Researcher: The target is the CTP/GMP synthase operon protein from Halobacteria.

Target sequence: MQVIVAGADESEIADPIDAEGHDVTAIDVADGTSLADAGIENTDVYLLTEMAQATSIAVAKDHNPDVRVVVYAEGSLPEFATRQADLVIDPALLDPEAVAEELA

Starting minibinder: SRRERLRERLKRVLLQNPGKGGAFIIMRRVYRKNGVTAEEFREDLLQVLRRLYREDGVSVREFKRGAERAANSSSVDRRDVMEAIRELEREAQ

Folding the sequences together gives this model.
Amino acid sequence: MQVIVAGADESEIADPIDAEGHDVTAIDVADGTSLADAGIENTDVYLLTEMAQATSIAVAKDHNPDVRVVVYAEGSLPEFATRQADLVIDPALLDPEAVAEELA
Amino acid sequence: SRRERLRERLKRVLLQNPGKGGAFIIMRRVYRKNGVTAEEFREDLLQVLRRLYREDGVSVREFKRGAERAANSSSVDRRDVMEAIRELEREAQ
Repeated sequence: MQVIVAGADESEIADPIDAEGHDVTAIDVADGTSLADAGIENTDVYLLTEMAQATSIAVAKDHNPDVRVVVYAEGSLPEFATRQADLVIDPALLDPEAVAEELA
Repeated sequence: SRRERLRERLKRVLLQNPGKGGAFIIMRRVYRKNGVTAEEFREDLLQVLRRLYREDGVSVREFKRGAERAANSSSVDRRDVMEAIRELEREAQ
């Protein structure tokens, strides 16, 4: 699968995703340009690691309405973004490996 | 205990993901990796859903929606989720 990981990725979830055999593209700041350059239109999973970048979820869905959205970040997802995410996980609850395995 | 920690994680993941089938799928996989049977997962799921309904005000309908999405994307293994939801519905009536 093709996966974009957006944000600082402090839990280093990109590593177990890569170890599962997926094609991982990491970006720091997710906007229309960076998502397009990362290949969002052909991406299976958009994984957000920072709640502060929650508006990028709508941008990702605009480019790829079928993309699966996973949020792996501390804090609360803003109300406007809650319905757009397919899974929201606090890193304190599940290890990055457990989440990476579920992406398949 | 390990089982109690799993139940607490299950509760928190479901609370974060009302109406989302992925929460049931990921937690069933976590349970399986910890050697817990499908029947035991159903028992824990029912216990957790009762707590969420009674203590946190989460509607049974939201979890039913999520469970139906999980069942539609999955095989027989997700039957246990639907059975727990049906039992909770009977109790809420």

Modeller: All structures and binding outcomes here are computed predictions of the interface, with no measurements to support them.

Researcher: What happens with Lys11Tyr and Phe63Leu together in the binder?

Modeller: The pair is predicted to boost binding over the start, and this variant becomes the current lead. Neither position 11 in helix 1 nor position 63 in helix 4 keeps a lasting contact with the target, before or after. The contacts do not explain the gain, and neither edit can be credited alone.

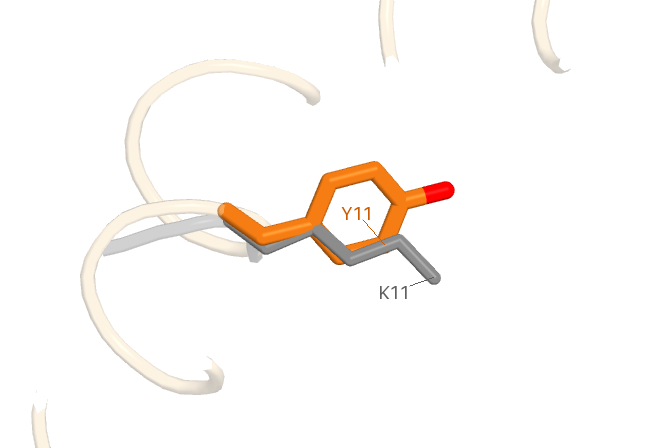
Lys11Tyr, with the old side chain gray and the new one orange; target residues, blue in close-ups, are too distant to appear. Throughout, dashed lines are the polar contacts of just the one model drawn; a bond that most other predictions lack is treated as absent in the text.

Researcher: With those carried forward, what about Asn17Leu, in the loop after helix 1?

Modeller: Predicted affinity is far lower. The binder's Asn17 rests against the target's Val88 and hydrogen-bonds to its backbone, whereas the leucine variant has no reliable placement on the target. Leucine is similar in size but lacks the side-chain amide, which suggests that the hydrogen bond matters. Asn17 stays.

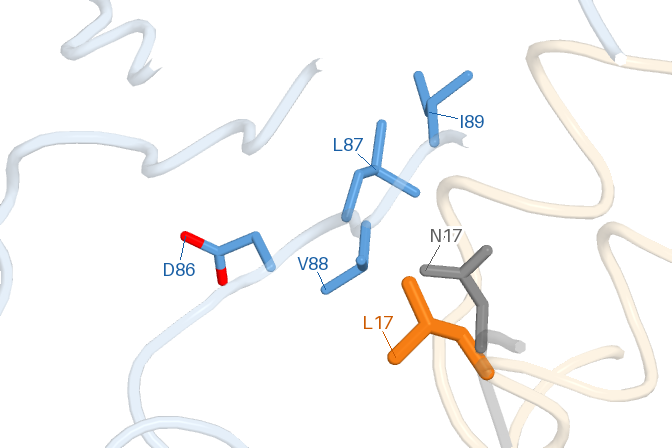
Asn17Leu beside the target's Asp86, Leu87, Val88 and Ile89.

Researcher: How do Val13Phe in helix 1 and Lys20Arg in the loop fare?

Modeller: Together they are computed to be strongly unfavorable, so neither is kept. Val13 touches the target's Ile89, Leu93 and Leu94, and phenylalanine trades Leu93 for Leu87. Arginine retains lysine's hydrogen bonds to the target backbone at Thr82 and Ala85 and adds contact with Asp86.

Elsewhere, the binder's Lys33 gains a salt bridge to the target's Glu102, but the binder's Ile26 and Met27 lose the target's Leu94, and Ile26 also loses Val99. The added bulk may disturb helix 2 packing, though either edit could be responsible.

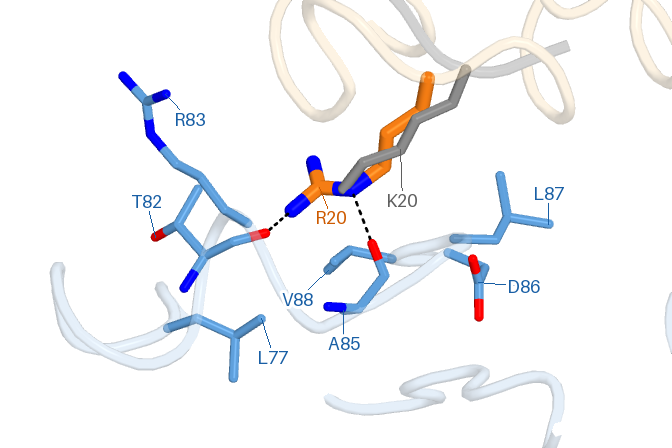
Lys20Arg with nearby target residues, including Thr82, Ala85 and Asp86.

Researcher: What does Lys33Gln do in helix 2?

Modeller: It is predicted to be tolerated, with no clear change, so the current lead keeps lysine. A salt bridge with the target's Glu101 becomes a hydrogen bond to the same residue. A neutral polar partner apparently serves about as well as a positive charge here.

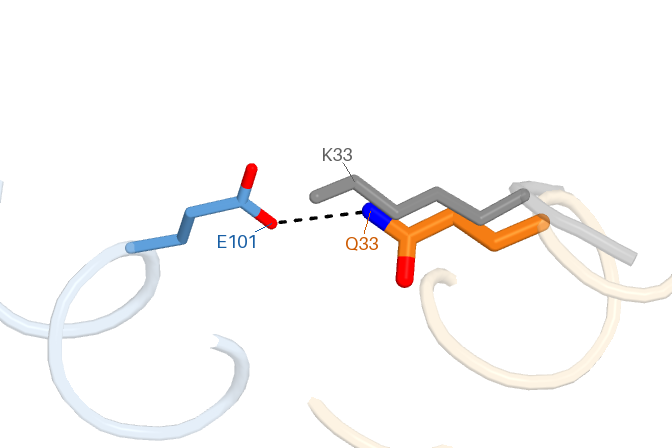
Lys33Gln next to the target's Glu101.

Researcher: And Pro18Gln combined with Asp80Glu?

Modeller: Predicted affinity is about the same, and neither edit is carried forward. The binder's position 18 is in a loop and position 80 is in helix 5. Neither engages the target consistently with either side chain, which fits the neutral outcome.

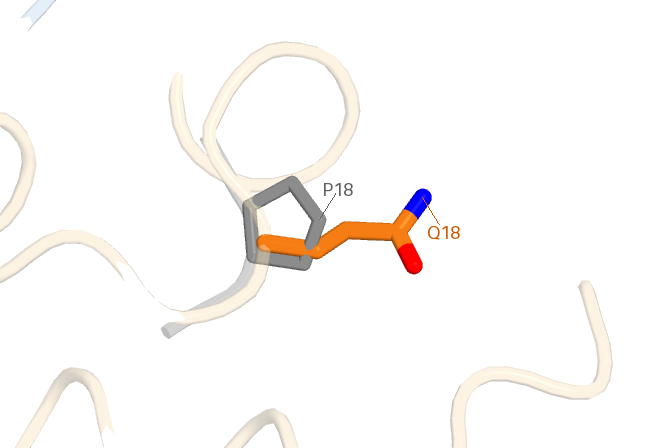
Pro18Gln, with no target residue near enough to be drawn.

Researcher: What comes of Gln16Val in helix 1?

Modeller: This edit is expected to help, and it joins the current lead. Glutamine hydrogen-bonds to the backbone of the target's Asp90, while valine sits against the target's Val88. The binder's Ile26 also picks up the target's Ala98. Nonpolar packing may be worth more here than a hydrogen bond that has to compete with water.

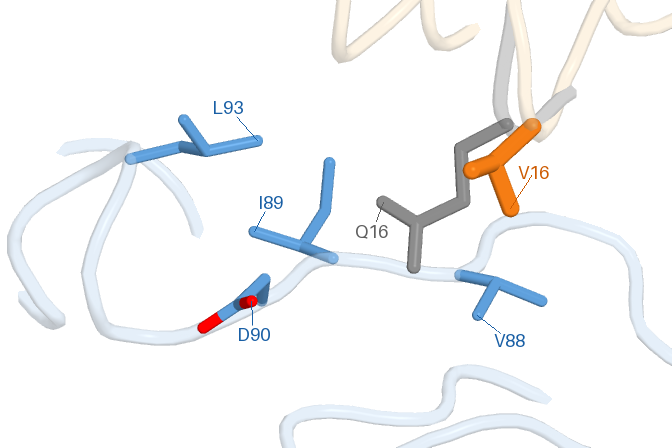
Gln16Val among the target's Val88, Ile89, Asp90 and Leu93.

Researcher: On that background, what about Arg9Tyr in helix 1 with Asn17Trp?

Modeller: The combination is predicted to be severely damaging and is dropped. In the current lead, Arg9 only grazes the target's Leu93, and Asn17 bonds to the backbone of the target's Val88. The variant has no dependable bound arrangement, so its contacts cannot be read. Losing asparagine is a plausible cause, but this pair does not separate the edits.

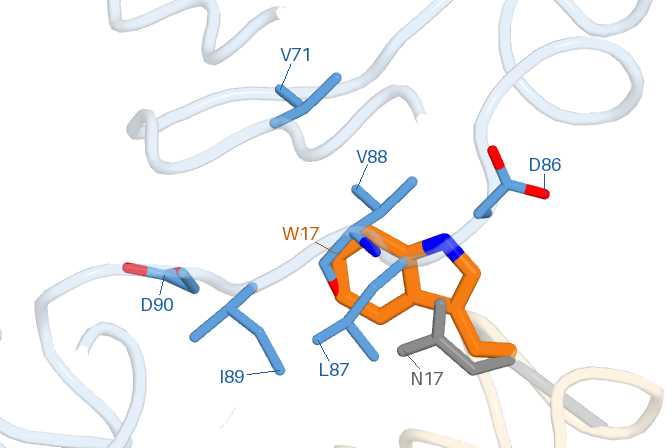
Asn17Trp, overlaid on the earlier design's pose, near the target's Val71 and Asp86 through Asp90.

Researcher: How does Arg29Tyr in helix 2 compare?

Modeller: It is computed to be roughly neutral, so arginine remains. Both side chains lie against the target's Glu101, and tyrosine also reaches Ala98. The binder's Val30 gains contact with the target's Leu94, while the binder's Lys33 loses its salt bridge to Glu101. The gains and the loss may cancel.

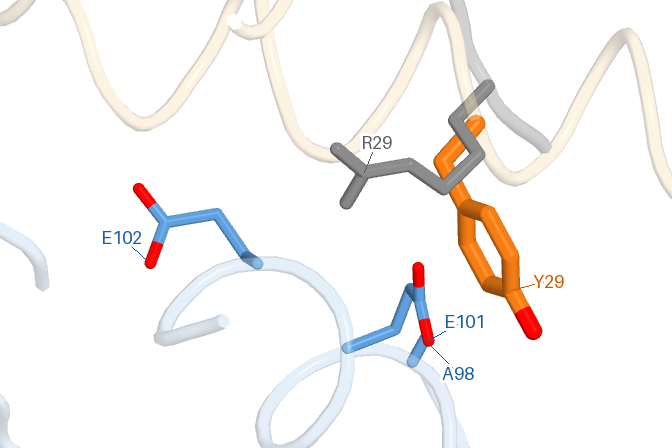
Arg29Tyr alongside the target's Ala98, Glu101 and Glu102.

Researcher: What if Arg9Met comes with Val13Tyr?

Modeller: That is expected to hurt badly, and the current lead stands. The binder's Val13 nestles against the target's Ile89 and Leu93, with Arg9 at the fringe of Leu93, but the variant cannot be placed with confidence. As with Val13Phe, an aromatic ring may be too large for this spot, although both variants carry a second edit.

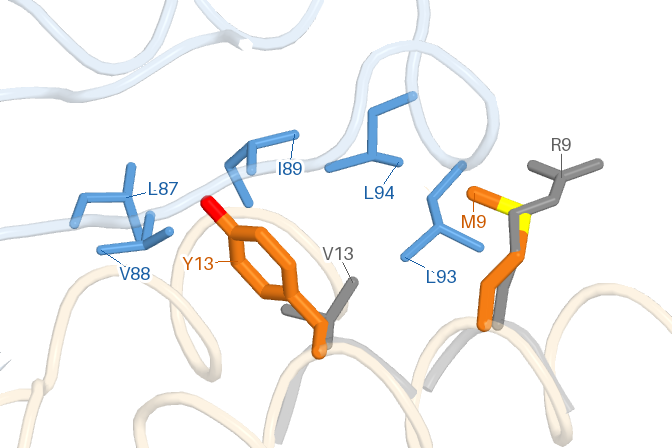
Val13Tyr and Arg9Met, superimposed on the earlier design's pose, with target residues including Ile89, Leu93 and Leu94.

Researcher: What does Asn17Trp do alone?

Modeller: It is predicted to diminish binding sharply and is not kept. No convincing complex emerges once asparagine's packing and backbone hydrogen bond at the target's Val88 are taken away. This edit therefore suffices for a large loss without Arg9Tyr. Tryptophan can donate a hydrogen bond, but its bulky ring probably cannot match asparagine's geometry.

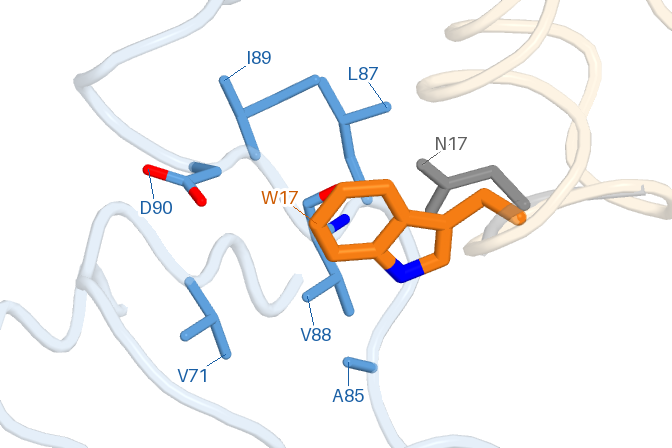
Asn17Trp, set onto the earlier design's pose, with target residues including Ala85, Leu87 and Val88.

Researcher: What about Ala23Ser, in helix 2?

Modeller: Predicted affinity is lower, so alanine stays. Either residue only brushes the target's Leu87, and the binder's Arg29 even gains a hydrogen bond to the backbone of the target's Glu101. The contacts leave the loss unexplained, though a hydroxyl may be poorly suited to a nonpolar neighbour.

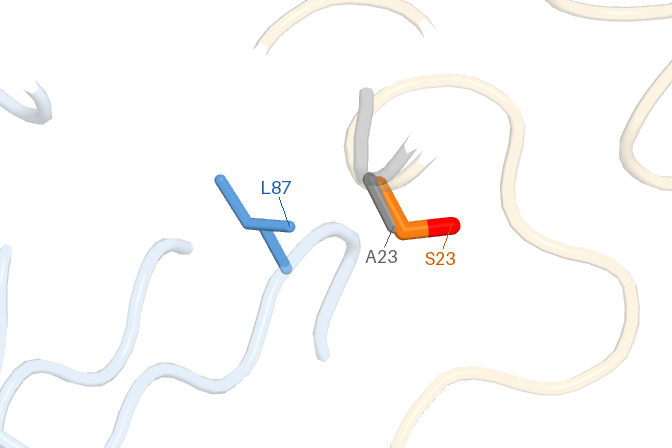
Ala23Ser beside the target's Leu87.

Researcher: How does Arg9Phe fare?

Modeller: It is computed to be highly unfavorable and is set aside. Phenylalanine presses on the target's Leu93, which arginine hardly reaches. The binder's Arg29 gains a hydrogen bond to the target backbone at Glu101, but the binder's Ile26 loses the target's Ala98. The ring may shift how the helices sit, so closer local contact need not improve the whole interface.

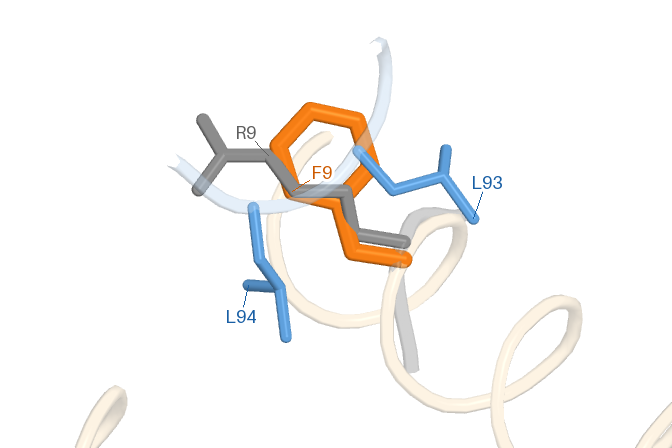
Arg9Phe with the target's Leu93 and Leu94.

Researcher: And Arg9Tyr by itself?

Modeller: Tyrosine is expected to hurt, though less than phenylalanine, and the current lead is unchanged. It too turns a marginal contact with the target's Leu93 into real packing, while the binder's Ile26 parts from the target's Ala98. The shared pattern suggests that an aromatic ring fits poorly here.

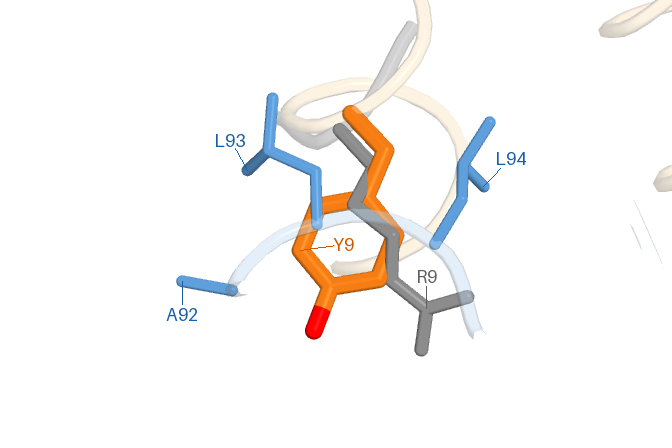
Arg9Tyr near the target's Ala92, Leu93 and Leu94.

Researcher: What is the outcome for Val13Tyr with Ala23Val?

Modeller: Predicted affinity is much lower, and both edits are left behind. In the current lead, Val13 meets the target's Ile89 and Leu93, and Ala23 lightly touches the target's Leu87. Enlarging both leaves no trustworthy bound structure. Crowding is a reasonable inference, but each edit's share is unknown.

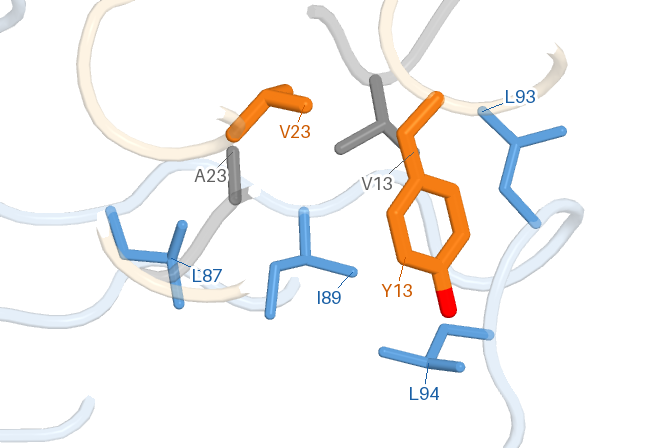
Val13Tyr and Ala23Val with the target's Leu87, Ile89, Leu93 and Leu94.

Researcher: How about Asn17Ile together with Lys33His?

Modeller: This variant is predicted to be very damaging, so it is not adopted. The edits replace the binder's hydrogen-bond partner for the target's Val88 and its salt-bridge partner for the target's Glu101, and the resulting placement is too uncertain to interpret. Since position 33 tolerates glutamine, suspicion falls mainly on Asn17Ile, though histidine's effect is not isolated.

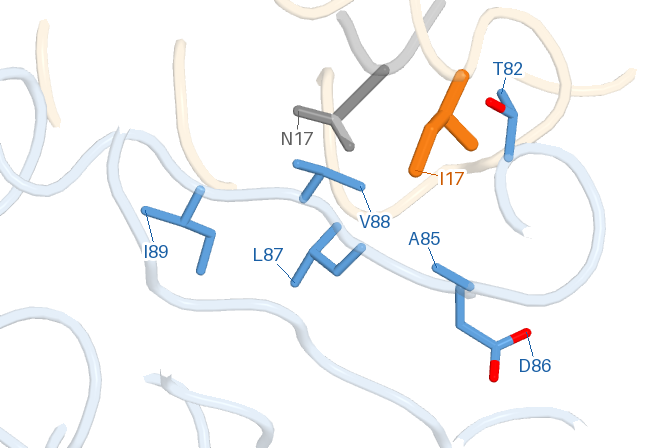
Asn17Ile near the target's Thr82 and Ala85 through Ile89.

Researcher: What does Arg9Ile do?

Modeller: It is predicted to be advantageous and enters the current lead. Where arginine skims the target's Leu93, isoleucine settles against the neighbouring Leu94. The binder's Arg29 also gains a hydrogen bond to the target backbone at Glu101, but that bond appears with Ala23Ser and Arg9Phe too, so it cannot explain the gain alone. More likely, a branched aliphatic side chain against Leu94 fits better than a ring against Leu93.

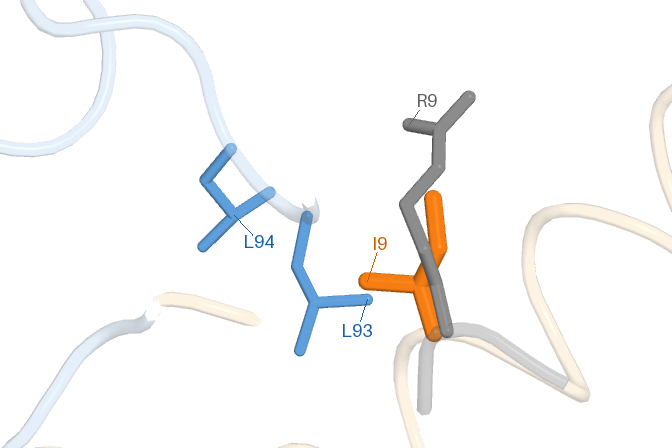
Arg9Ile beside the target's Leu93 and Leu94.

Researcher: With that in place, what about Ile25Phe in helix 2?

Modeller: The edit is predicted to diminish binding, so isoleucine is retained. Both side chains make only glancing contact with the target's Glu102, and the contacts offer no reason for the difference.

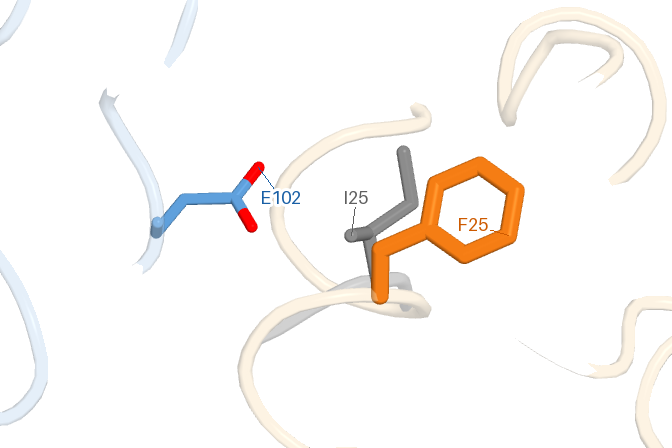
Ile25Phe next to the target's Glu102.

Researcher: Which design is best overall?

Modeller: The one carrying Arg9Ile, Lys11Tyr, Gln16Val and Phe63Leu. Its predicted affinity is far higher than the start's, and its interface is modelled with confidence.

Its sequence is: SRRERLREILYRVLLVNPGKGGAFIIMRRVYRKNGVTAEEFREDLLQVLRRLYREDGVSVRELKRGAERAANSSSVDRRDVMEAIRELEREAQ

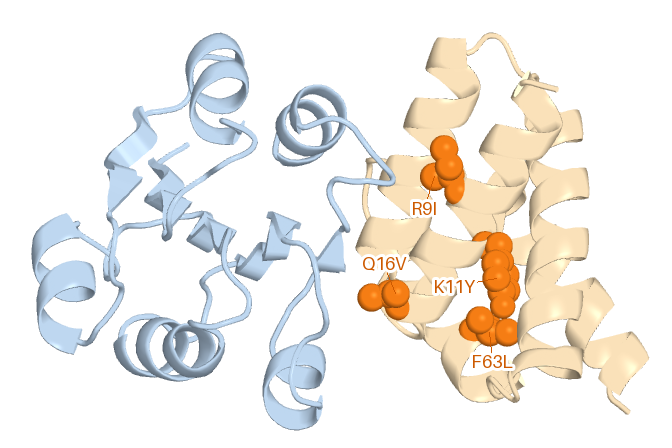
The whole final complex, with the target pale blue, the binder pale orange and side chains that differ from the start as orange spheres.

Researcher: What does this target want from a binder?

Modeller: The predictions favor compact aliphatic side chains along helix 1, where the binder's Ile9, Val13 and Val16 meet the target's Leu94, Ile89 and Val88, respectively. The binder's Arg12 adds packing on the target's Leu93. From helix 2, Ile26, Met27 and Val30 gather around the target's Leu94, with Ile26 also reaching its Val99 and Glu102.

They also favor polar groups that can reach the target's backbone. The binder's Asn17, bonded to the target's Val88, is the clearest case, since every variant replacing it has far lower predicted affinity. The binder's Lys20 bonds to the target backbone at Thr82 and Ala85. The target's Glu101 is met by the binder's Arg29 and Lys33, where tyrosine and glutamine, respectively, are predicted to be tolerated.

On the binder, the predictions argue against aromatic rings at position 9, serine at 23 and phenylalanine at 25. Rings at position 13 also look risky, though that evidence comes only from paired edits.